# Fitting a nanobody to a patch of leucines and charges

How does a binder hold a small oily patch surrounded by charges? The site on this target, a cytoplasmic protein, is a loop of leucines and proline flanked by acidic, basic and amide side chains. A nanobody must cover the carbon without stranding the polar groups.

The target sequence: MTRKIAVFAFNGEEMCFIHALMNTLDLKEKGYDVKLIIEGSATRLVKEAEDVKRPFTNLYTKAKDAGLIDCVCMACAAKMESLESAKQQLLPLCDEMFGHPSMSRYMDEGYEIVVF

The starting nanobody: QVQLQESGGGLVQAGGSLRLSCAASGTEFITPNGGWYRQAPGKERELVASIDSDGTTSYADSVKGRFTISRDNAKNTVYLQMNSLKPEDTAVYYCAVLLRPRHGSRRTKPYWGQGTQVTVSS

Predicted complex (target, then binder):
């Protein structure tokens, strides 16, 4: 039975985002069905990932290239001025719950929720 | 239900022109972000041109001044006008467009076309 984990990254503090990315990648490597959802102030880091010199950008690029970023919150990304960057990166955007991703949809799909 | 249909590829002599089209169906959107990518044999897929929701365009250095991306929102179609074609432009060209499905999920996500071959003879 494959365990299903939805990692929600809310916190825009770079160290917190790095840990969300590391755990997403580790879960993937260990055979979990893992999805990363970027929300809250963490959405600011989507645009900041354009700077390849930042410490978190290597991990971000690995997660993105592996198709693990399941949603970027549309409303949060707009507020944090990352929305056009997310669109240019062709990232999925969620607005189903008043402009935000719905945790209950992931729960209904069998995902356990982990929040950073 | 979302489908992307690419057309306009083919064989053309160096210096010639082609216009690629990528028509979307099954979507409810007005101003999608879109792009064209290409993959030559033995190479990684690379971004060729992109157009964002407000119409701002961006191009790979290798095609600037020769290729133009555009969009017709009434037809849900993204175009790539390719002028002054060179043999090194030979590749399979893919469109990718952020689309919101008309039915089921109402989330915006990327969709990819099947690819269309462009061959530029010397």
């Amino acid at each position: 039975m494959t365990r299903k984990i939805a990692v929600f990254a809310f916190n825009g503090e770079e160290m917190c985002f790095i840990h969300a990315l590391m755990n997403t990648l580790d879960l993937k490597e260990k055979g979990y069905d893992v999805k990363l959802i970027i929300e809250g102030s963490a959405t600011r880091l989507v645009k900041e990932a354009e700077d390849v010199k930042r410490p978190f950008t290597n991990l971000y690029t690995k997660a993105k290239d592996a198709g693990l970023i399941d949603c970027v919150c549309m409303a949060c990304a707009a507020k944090m001025e990352s929305l056009e960057s997310a669109k240019q990166q062709l990232l999925p955007l969620c607005d189903e719950m008043f402009g935000h991703p719905s945790m209950s949809r992931y729960m209904d799909e069998g995902y356990e929720i982990v929040v950073f | 239900q979302v489908q992307l249909q690419e057309s306009g590829g083919g064989l053309v002599q160096a210096g010639g022109s082609l216009r690629l089209s990528c028509a979307a169906s099954g979507t409810e959107f007005i101003t999608p972000n879109g792009g064209w990518y290409r993959q030559a044999p033995g190479k990684e897929r690379e971004l060729v041109a992109s157009i964002d929701s407000d119409g701002t365009t961006s191009y790979a250095d290798s095609v600037k001044g020769r290729f133009t991306i555009s969009r017709d929102n009434a037809k849900n179609t993204v175009y790539l006008q390719m002028n002054s074609l060179k043999p090194e432009d030979t590749a399979v060209y893919y469109c990718a467009v952020l689309l919101r499905p008309r039915h089921g999920s109402r989330r915006t996500k990327p969709y990819w076309g099947q690819g269309t071959q462009v061959t530029v003879s010397s």

Every structure here is modelled, and every outcome is a computed judgment of the interface rather than a measurement. Residues are numbered sequentially along each chain, not by an antibody scheme. Each round changes the working design, the best nanobody so far.

## Round 1

What happens with T108Q+K109H in the binder's CDR3 loop? Thr108 shares a backbone hydrogen bond with target Leu93, and Lys109 rests against target Pro92.

The variant ranks far worse. The model cannot place it reliably, and neither change can be blamed alone.

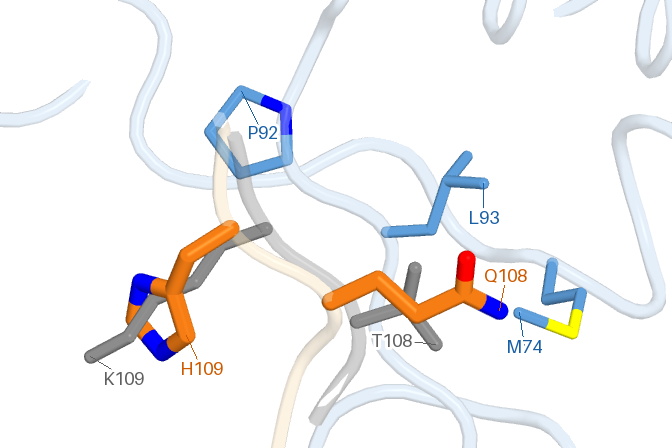
T108Q+K109H near target Pro92 and Leu93, with old side chains gray, new ones orange and target residues blue. Only one of the repeated predictions is pictured each time, with dashes for its possible hydrogen bonds; some don't hold up in repeat predictions, and the text doesn't count them.

## Round 2

How does R106Q+P110G fare? In CDR3, Arg106 grazes target Asp95, while Pro110 lies against target Leu90 and Pro92.

Binding is predicted to be much weaker, with no dependable pose. Glycine may cost both nonpolar contact and loop stiffness.

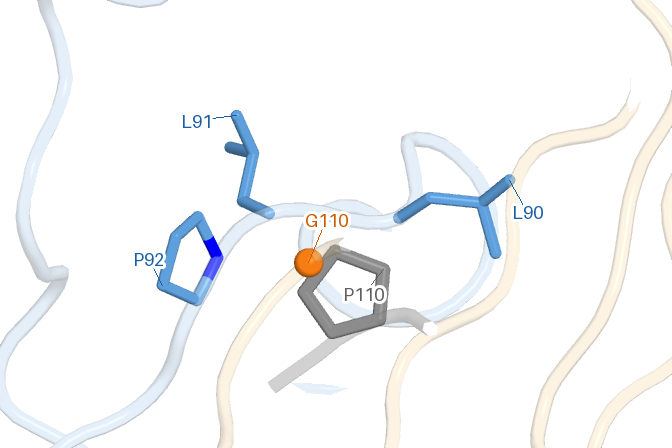
P110G beside target Leu90, Leu91 and Pro92.

## Round 3

CDR3's Leu98 touches target Lys87 and Leu90, and its Lys109 meets target Pro92. What does L98F+K109G do?

It comes out far behind in the prediction, and its placement is uncertain. A bulky ring or a looser backbone could be responsible.

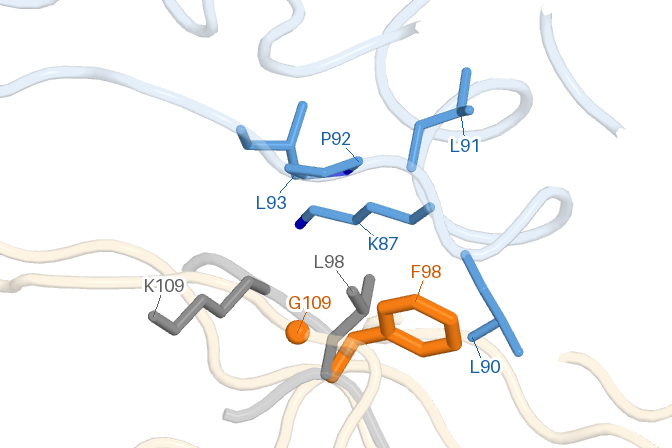
L98F+K109G laid onto the earlier pose, near target Lys87, Leu90 and Pro92.

## Round 4

What about R100Q+R106Y? These CDR3 arginines both reach target Asp95, the first through a salt bridge and the second only faintly.

By the model, binding is far less likely, and no clear pose emerges. Losing positive charge near the aspartate may contribute.

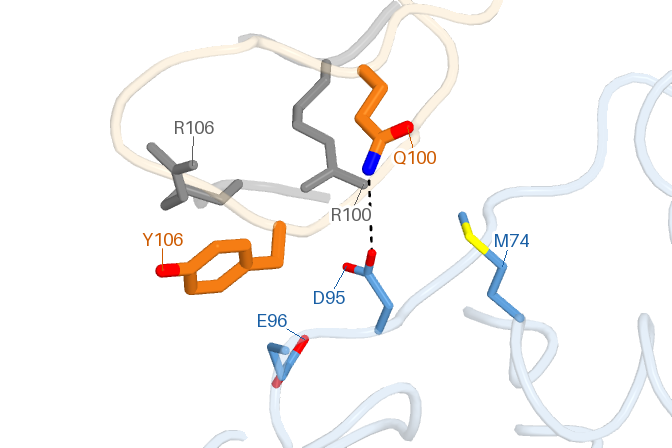
R100Q+R106Y near target Met74, Asp95 and Glu96.

## Round 5

Glu28 in CDR1 has no lasting contact, and Ser53 in CDR2 brushes target Glu84 and Lys87. How does E28D+S53D compare?

It is predicted to bind more tightly and becomes the working design. The new Asp53 forms a salt bridge with target Lys87, a plausible cause, though the changes are not tested separately.

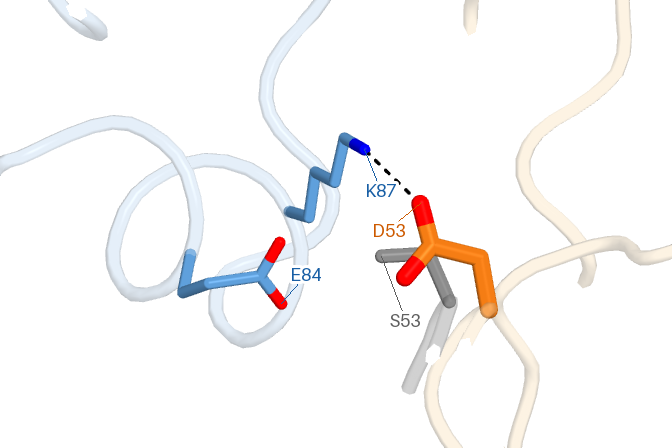
S53D beside target Glu84 and Lys87.

## Round 6

What follows from A96M+P110Y in CDR3? Ala96 just reaches target Leu90, and Pro110 covers target Leu90 and Pro92.

The pair ranks far worse and cannot be docked with confidence. Two large side chains may crowd the target's leucine.

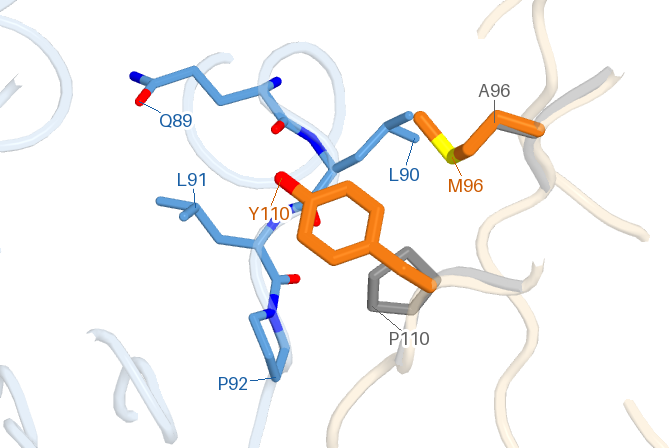
A96M+P110Y laid onto the earlier pose, around target Leu90 and Pro92.

## Round 7

CDR2's Asp52 sits near the like-charged target Glu84, while binder Thr108 holds target Leu93. What does D52T+T108Q bring?

Predicted binding is weaker. Thr52 hydrogen-bonds to target Glu84 and Gln108 keeps the backbone bond, but the pose shifts and binder Arg100 loses its salt bridge. Losses elsewhere may outweigh the local repair.

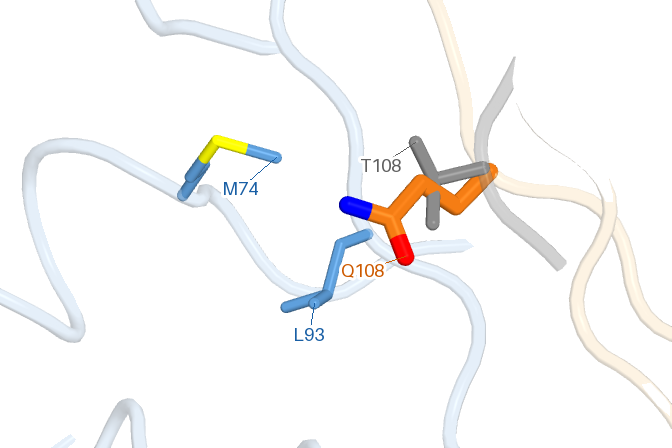
T108Q near target Met74 and Leu93.

## Round 8

How does R106S+T108Q+P110Q turn out? In CDR3, Arg106 now lacks a steady partner, Thr108 holds target Leu93, and Pro110 meets target Leu90 and Pro92.

The trio comes out ahead in the prediction and is kept. Both glutamines touch target Pro92, with Gln108 hydrogen-bonding to the target backbone at Leu93 and Gln110 at Leu90. The pose shifts, giving framework Tyr37 hydrogen bonds to target Lys64 and Gln89 but breaking binder Asp53's salt bridge. Satisfying the target's exposed backbone may explain the gain.

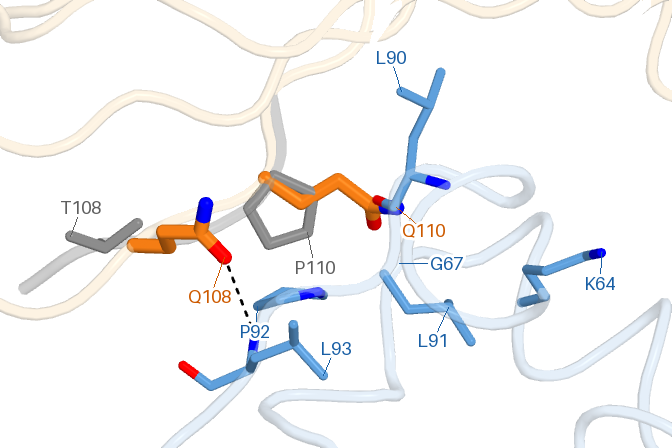
T108Q+P110Q near target Leu90, Pro92 and Leu93, with the old binder laid onto the new pose.

## Round 9

What of G35E+S50M+R107M, one change in each CDR? Gly35 skims target Leu90, Ser50 hydrogen-bonds to the backbone of target Gln88, and Arg107 forms a salt bridge with target Asp70.

The model finds binding far less likely and offers no trustworthy pose. Enlarging two small residues near target Leu90 may obstruct the fit.

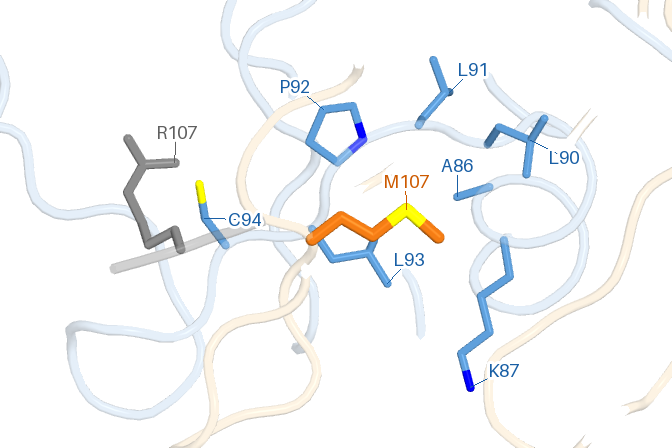
R107M laid onto the earlier pose, with target Pro92, Leu93 and Cys94.

## Round 10

In CDR2, Asp52 still faces target Glu84, and Ser58 touches target Gln88. Where does D52S+S58L land?

It ranks worse. Ser52 makes only glancing contacts, Leu58 stays against the glutamine, and binder Gln108 leaves target Pro92. Removing an apparent repulsion again fails to carry a pair of changes.

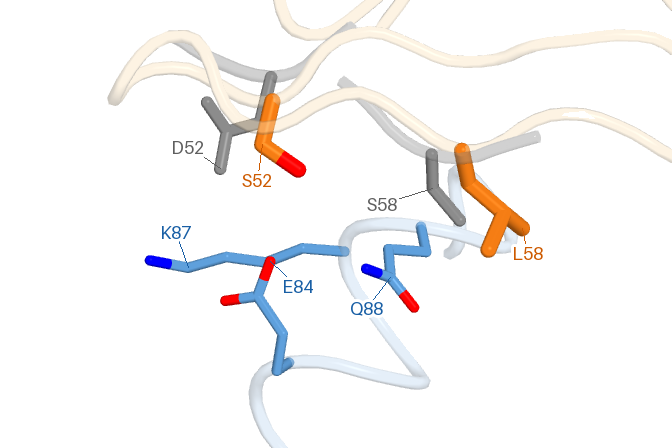
D52S+S58L near target Glu84, Lys87 and Gln88.

## Round 11

What does L98V+R107I do to CDR3? Leu98 touches target Leu90, Leu91 and Pro92. Arg107 pairs with target Asp70 but also lies against the positive target Arg105.

Tighter binding is predicted, so both changes carry forward. Val98 still meets target Leu90, and Ile107 leans on target Glu96 and Arg105. Trading charge for nonpolar contact may help, as may the smaller valine.

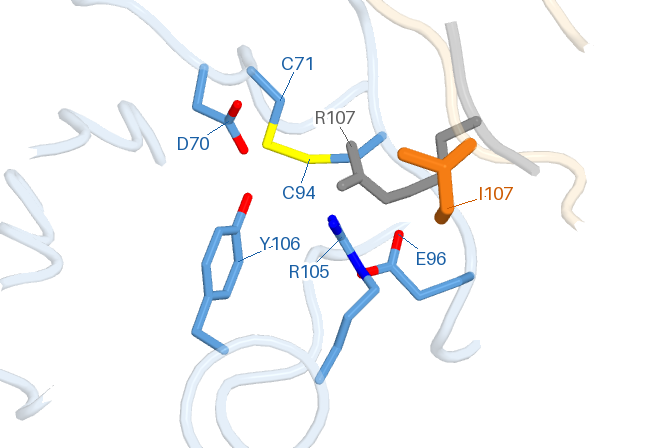
R107I among target Asp70, Glu96 and Arg105.

## Round 12

CDR3's Ala96 now rests on target Leu90, while its Arg100 has no stable contact. How does A96T+R100G do?

It falls behind in the prediction. Thr96 keeps the leucine contact and CDR3 gains backbone hydrogen bonds, so the contacts do not explain the result.

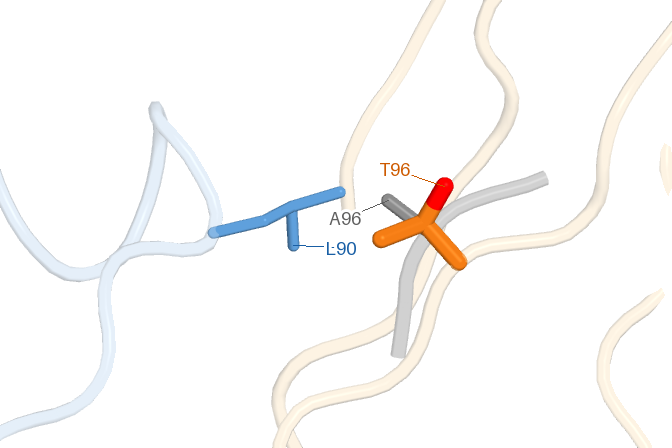
A96T beside target Leu90.

## Round 13

Neither Phe29 in CDR1 nor Leu99 in CDR3 steadily touches the target. What comes of F29R+L99M?

The variant ranks far worse. The new residues also lack steady contacts, but binder Tyr37 loses its bond to target Lys64, and binder Ala96 leaves target Leu90. Perhaps the original residues support the loops' shape.

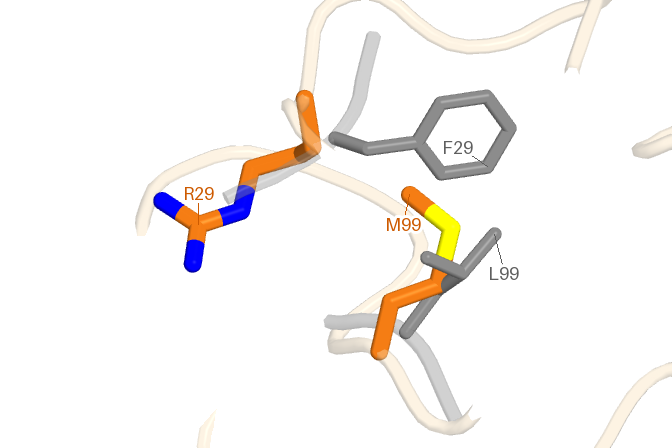
F29R+L99M, with no target residue close enough to draw.

## Round 14

And R100A+H103D+Q110F? Of these CDR3 residues, only Gln110 is steadily engaged, bonding to the backbone of target Leu90 and touching target Pro92.

This design is predicted to bind much more weakly. Phe110 touches both partners, but its ring cannot supply the hydrogen bond. That loss may matter, along with binder Glu44 and Asp54 approaching target acids.

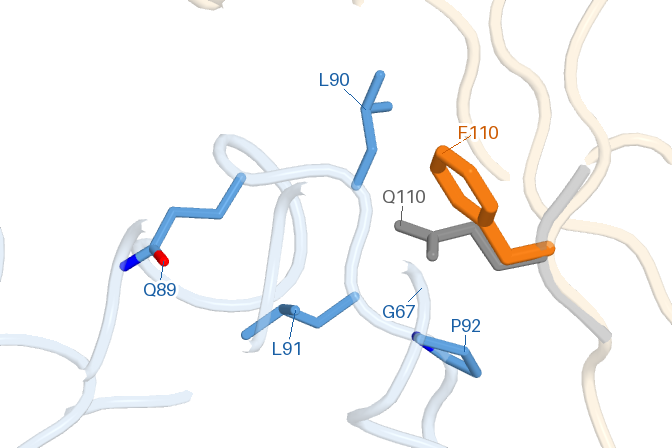
Q110F near target Leu90 and Pro92.

## Round 15

CDR1's Pro32 has no regular partner, and CDR2's Ser58 lies against target Gln88. What is the effect of P32V+S58N?

By the model, the variant is more likely to bind, and it becomes the working design. Asn58 keeps the same contact and Val32 gains none, leaving the cause unclear.

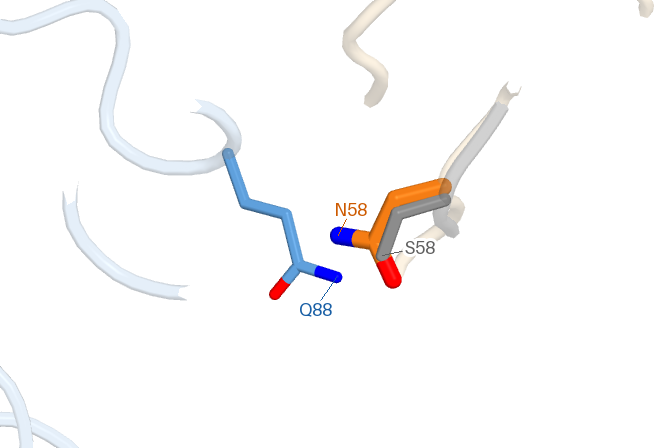
S58N beside target Gln88.

## Round 16

How does N33M+I107R compare? CDR1's Asn33 grazes target Lys87 and Leu90, and CDR3's Ile107 touches target Glu96 and Arg105.

It ranks about the same and is not kept. Met33 settles against target Lys87. Arg107 forms salt bridges with target Asp70 and Glu109 but nears target Lys35 and Arg105, so attraction and repulsion may cancel.

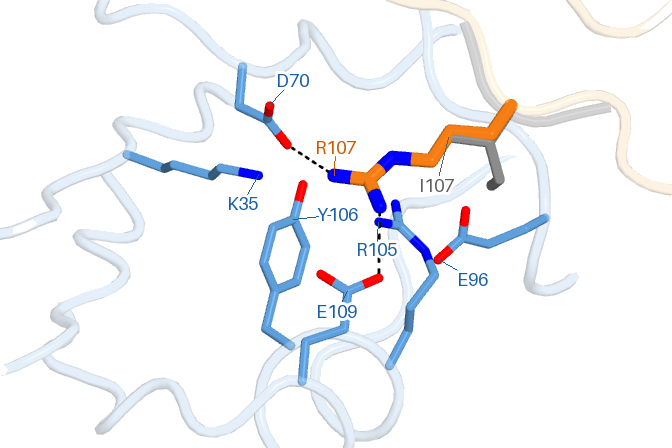
I107R among target Lys35, Asp70, Arg105 and Glu109.

## Round 17

Binder Ser50 bonds to the backbone of target Gln88, binder Ile107 meets target Glu96 and Arg105, and binder Lys109 sits near positive target residues. What does S50W+I107L+K109R yield?

It comes out far behind in the prediction. Trp50 bonds to the backbone of target Lys87 instead, Leu107 loses target Glu96, and Arg109 pairs with target Asp70. Binder Asn58 leaves target Gln88, suggesting that the tryptophan's bulk disturbs CDR2.

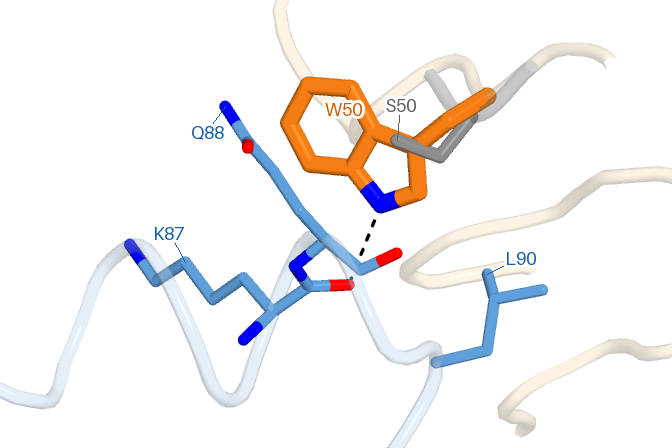
S50W near target Lys87, Gln88 and Leu90.

## Round 18

What happens with G34L+A96W? CDR1's Gly34 brushes target Leu90, and CDR3's Ala96 sits against it.

Modelled binding is far weaker, with no reliable placement. There is probably too little room for so much bulk.

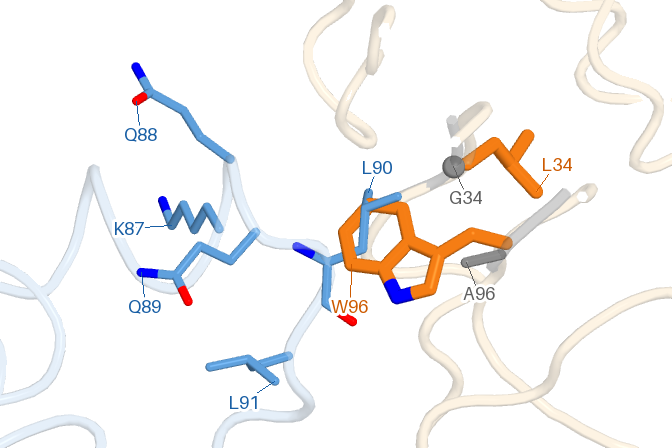
G34L+A96W laid onto the earlier pose, around target Gln89, Leu90 and Leu91.

## Round 19

Binder Gly34 skims target Leu90, and CDR2's Thr56 has no steady contact. How does G34K+T56V fare?

It ranks worse. Lys34 still only grazes the leucine and Val56 finds no partner. The contacts give no clear reason, though glycine may suit the backbone here.

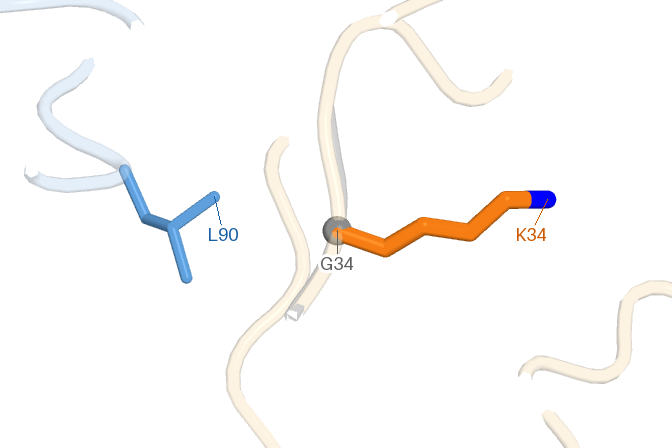
G34K beside target Leu90.

## What this target wants

The best design comes from round 15 and ranks far better than the start, with a confidently predicted interface. It carries E28D+P32V+S53D+S58N+L98V+R106S+R107I+T108Q+P110Q.

Its sequence: QVQLQESGGGLVQAGGSLRLSCAASGTDFITVNGGWYRQAPGKERELVASIDDDGTTNYADSVKGRFTISRDNAKNTVYLQMNSLKPEDTAVYYCAVVLRPRHGSSIQKQYWGQGTQVTVSS

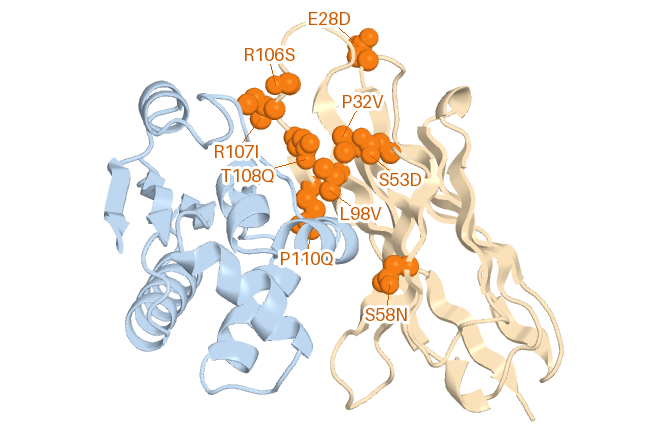
The final complex, with the target pale blue, the binder pale orange and side chains that differ from the start as orange spheres.

The predictions favor surrounding target Leu90 with binder Tyr37 and the compact Ser50, Ala96 and Val98. They also favor polar side chains that reach the target's backbone: binder Ser50, Tyr37, Gln110 and Gln108 bond to target Gln88, Gln89, Leu90 and Leu93, respectively. At the edges, binder Asn58 meets target Gln88, framework Glu44 pairs with target Lys53, and the binder's nonpolar Ile107 suits a region of mixed charge.

Designs rank lower when they enlarge binder positions 34, 35, 50 or 96, or put glycine or an aromatic ring at 110. The same holds for replacing binder Asp52, Arg100, Lys109, or Phe29 together with Leu99, even where their contacts look dispensable. Because these changes all come in combinations, each warning is tentative. Overall, the predictions favor leaving room for the target's leucine and hydrogen-bonding to the backbone around it.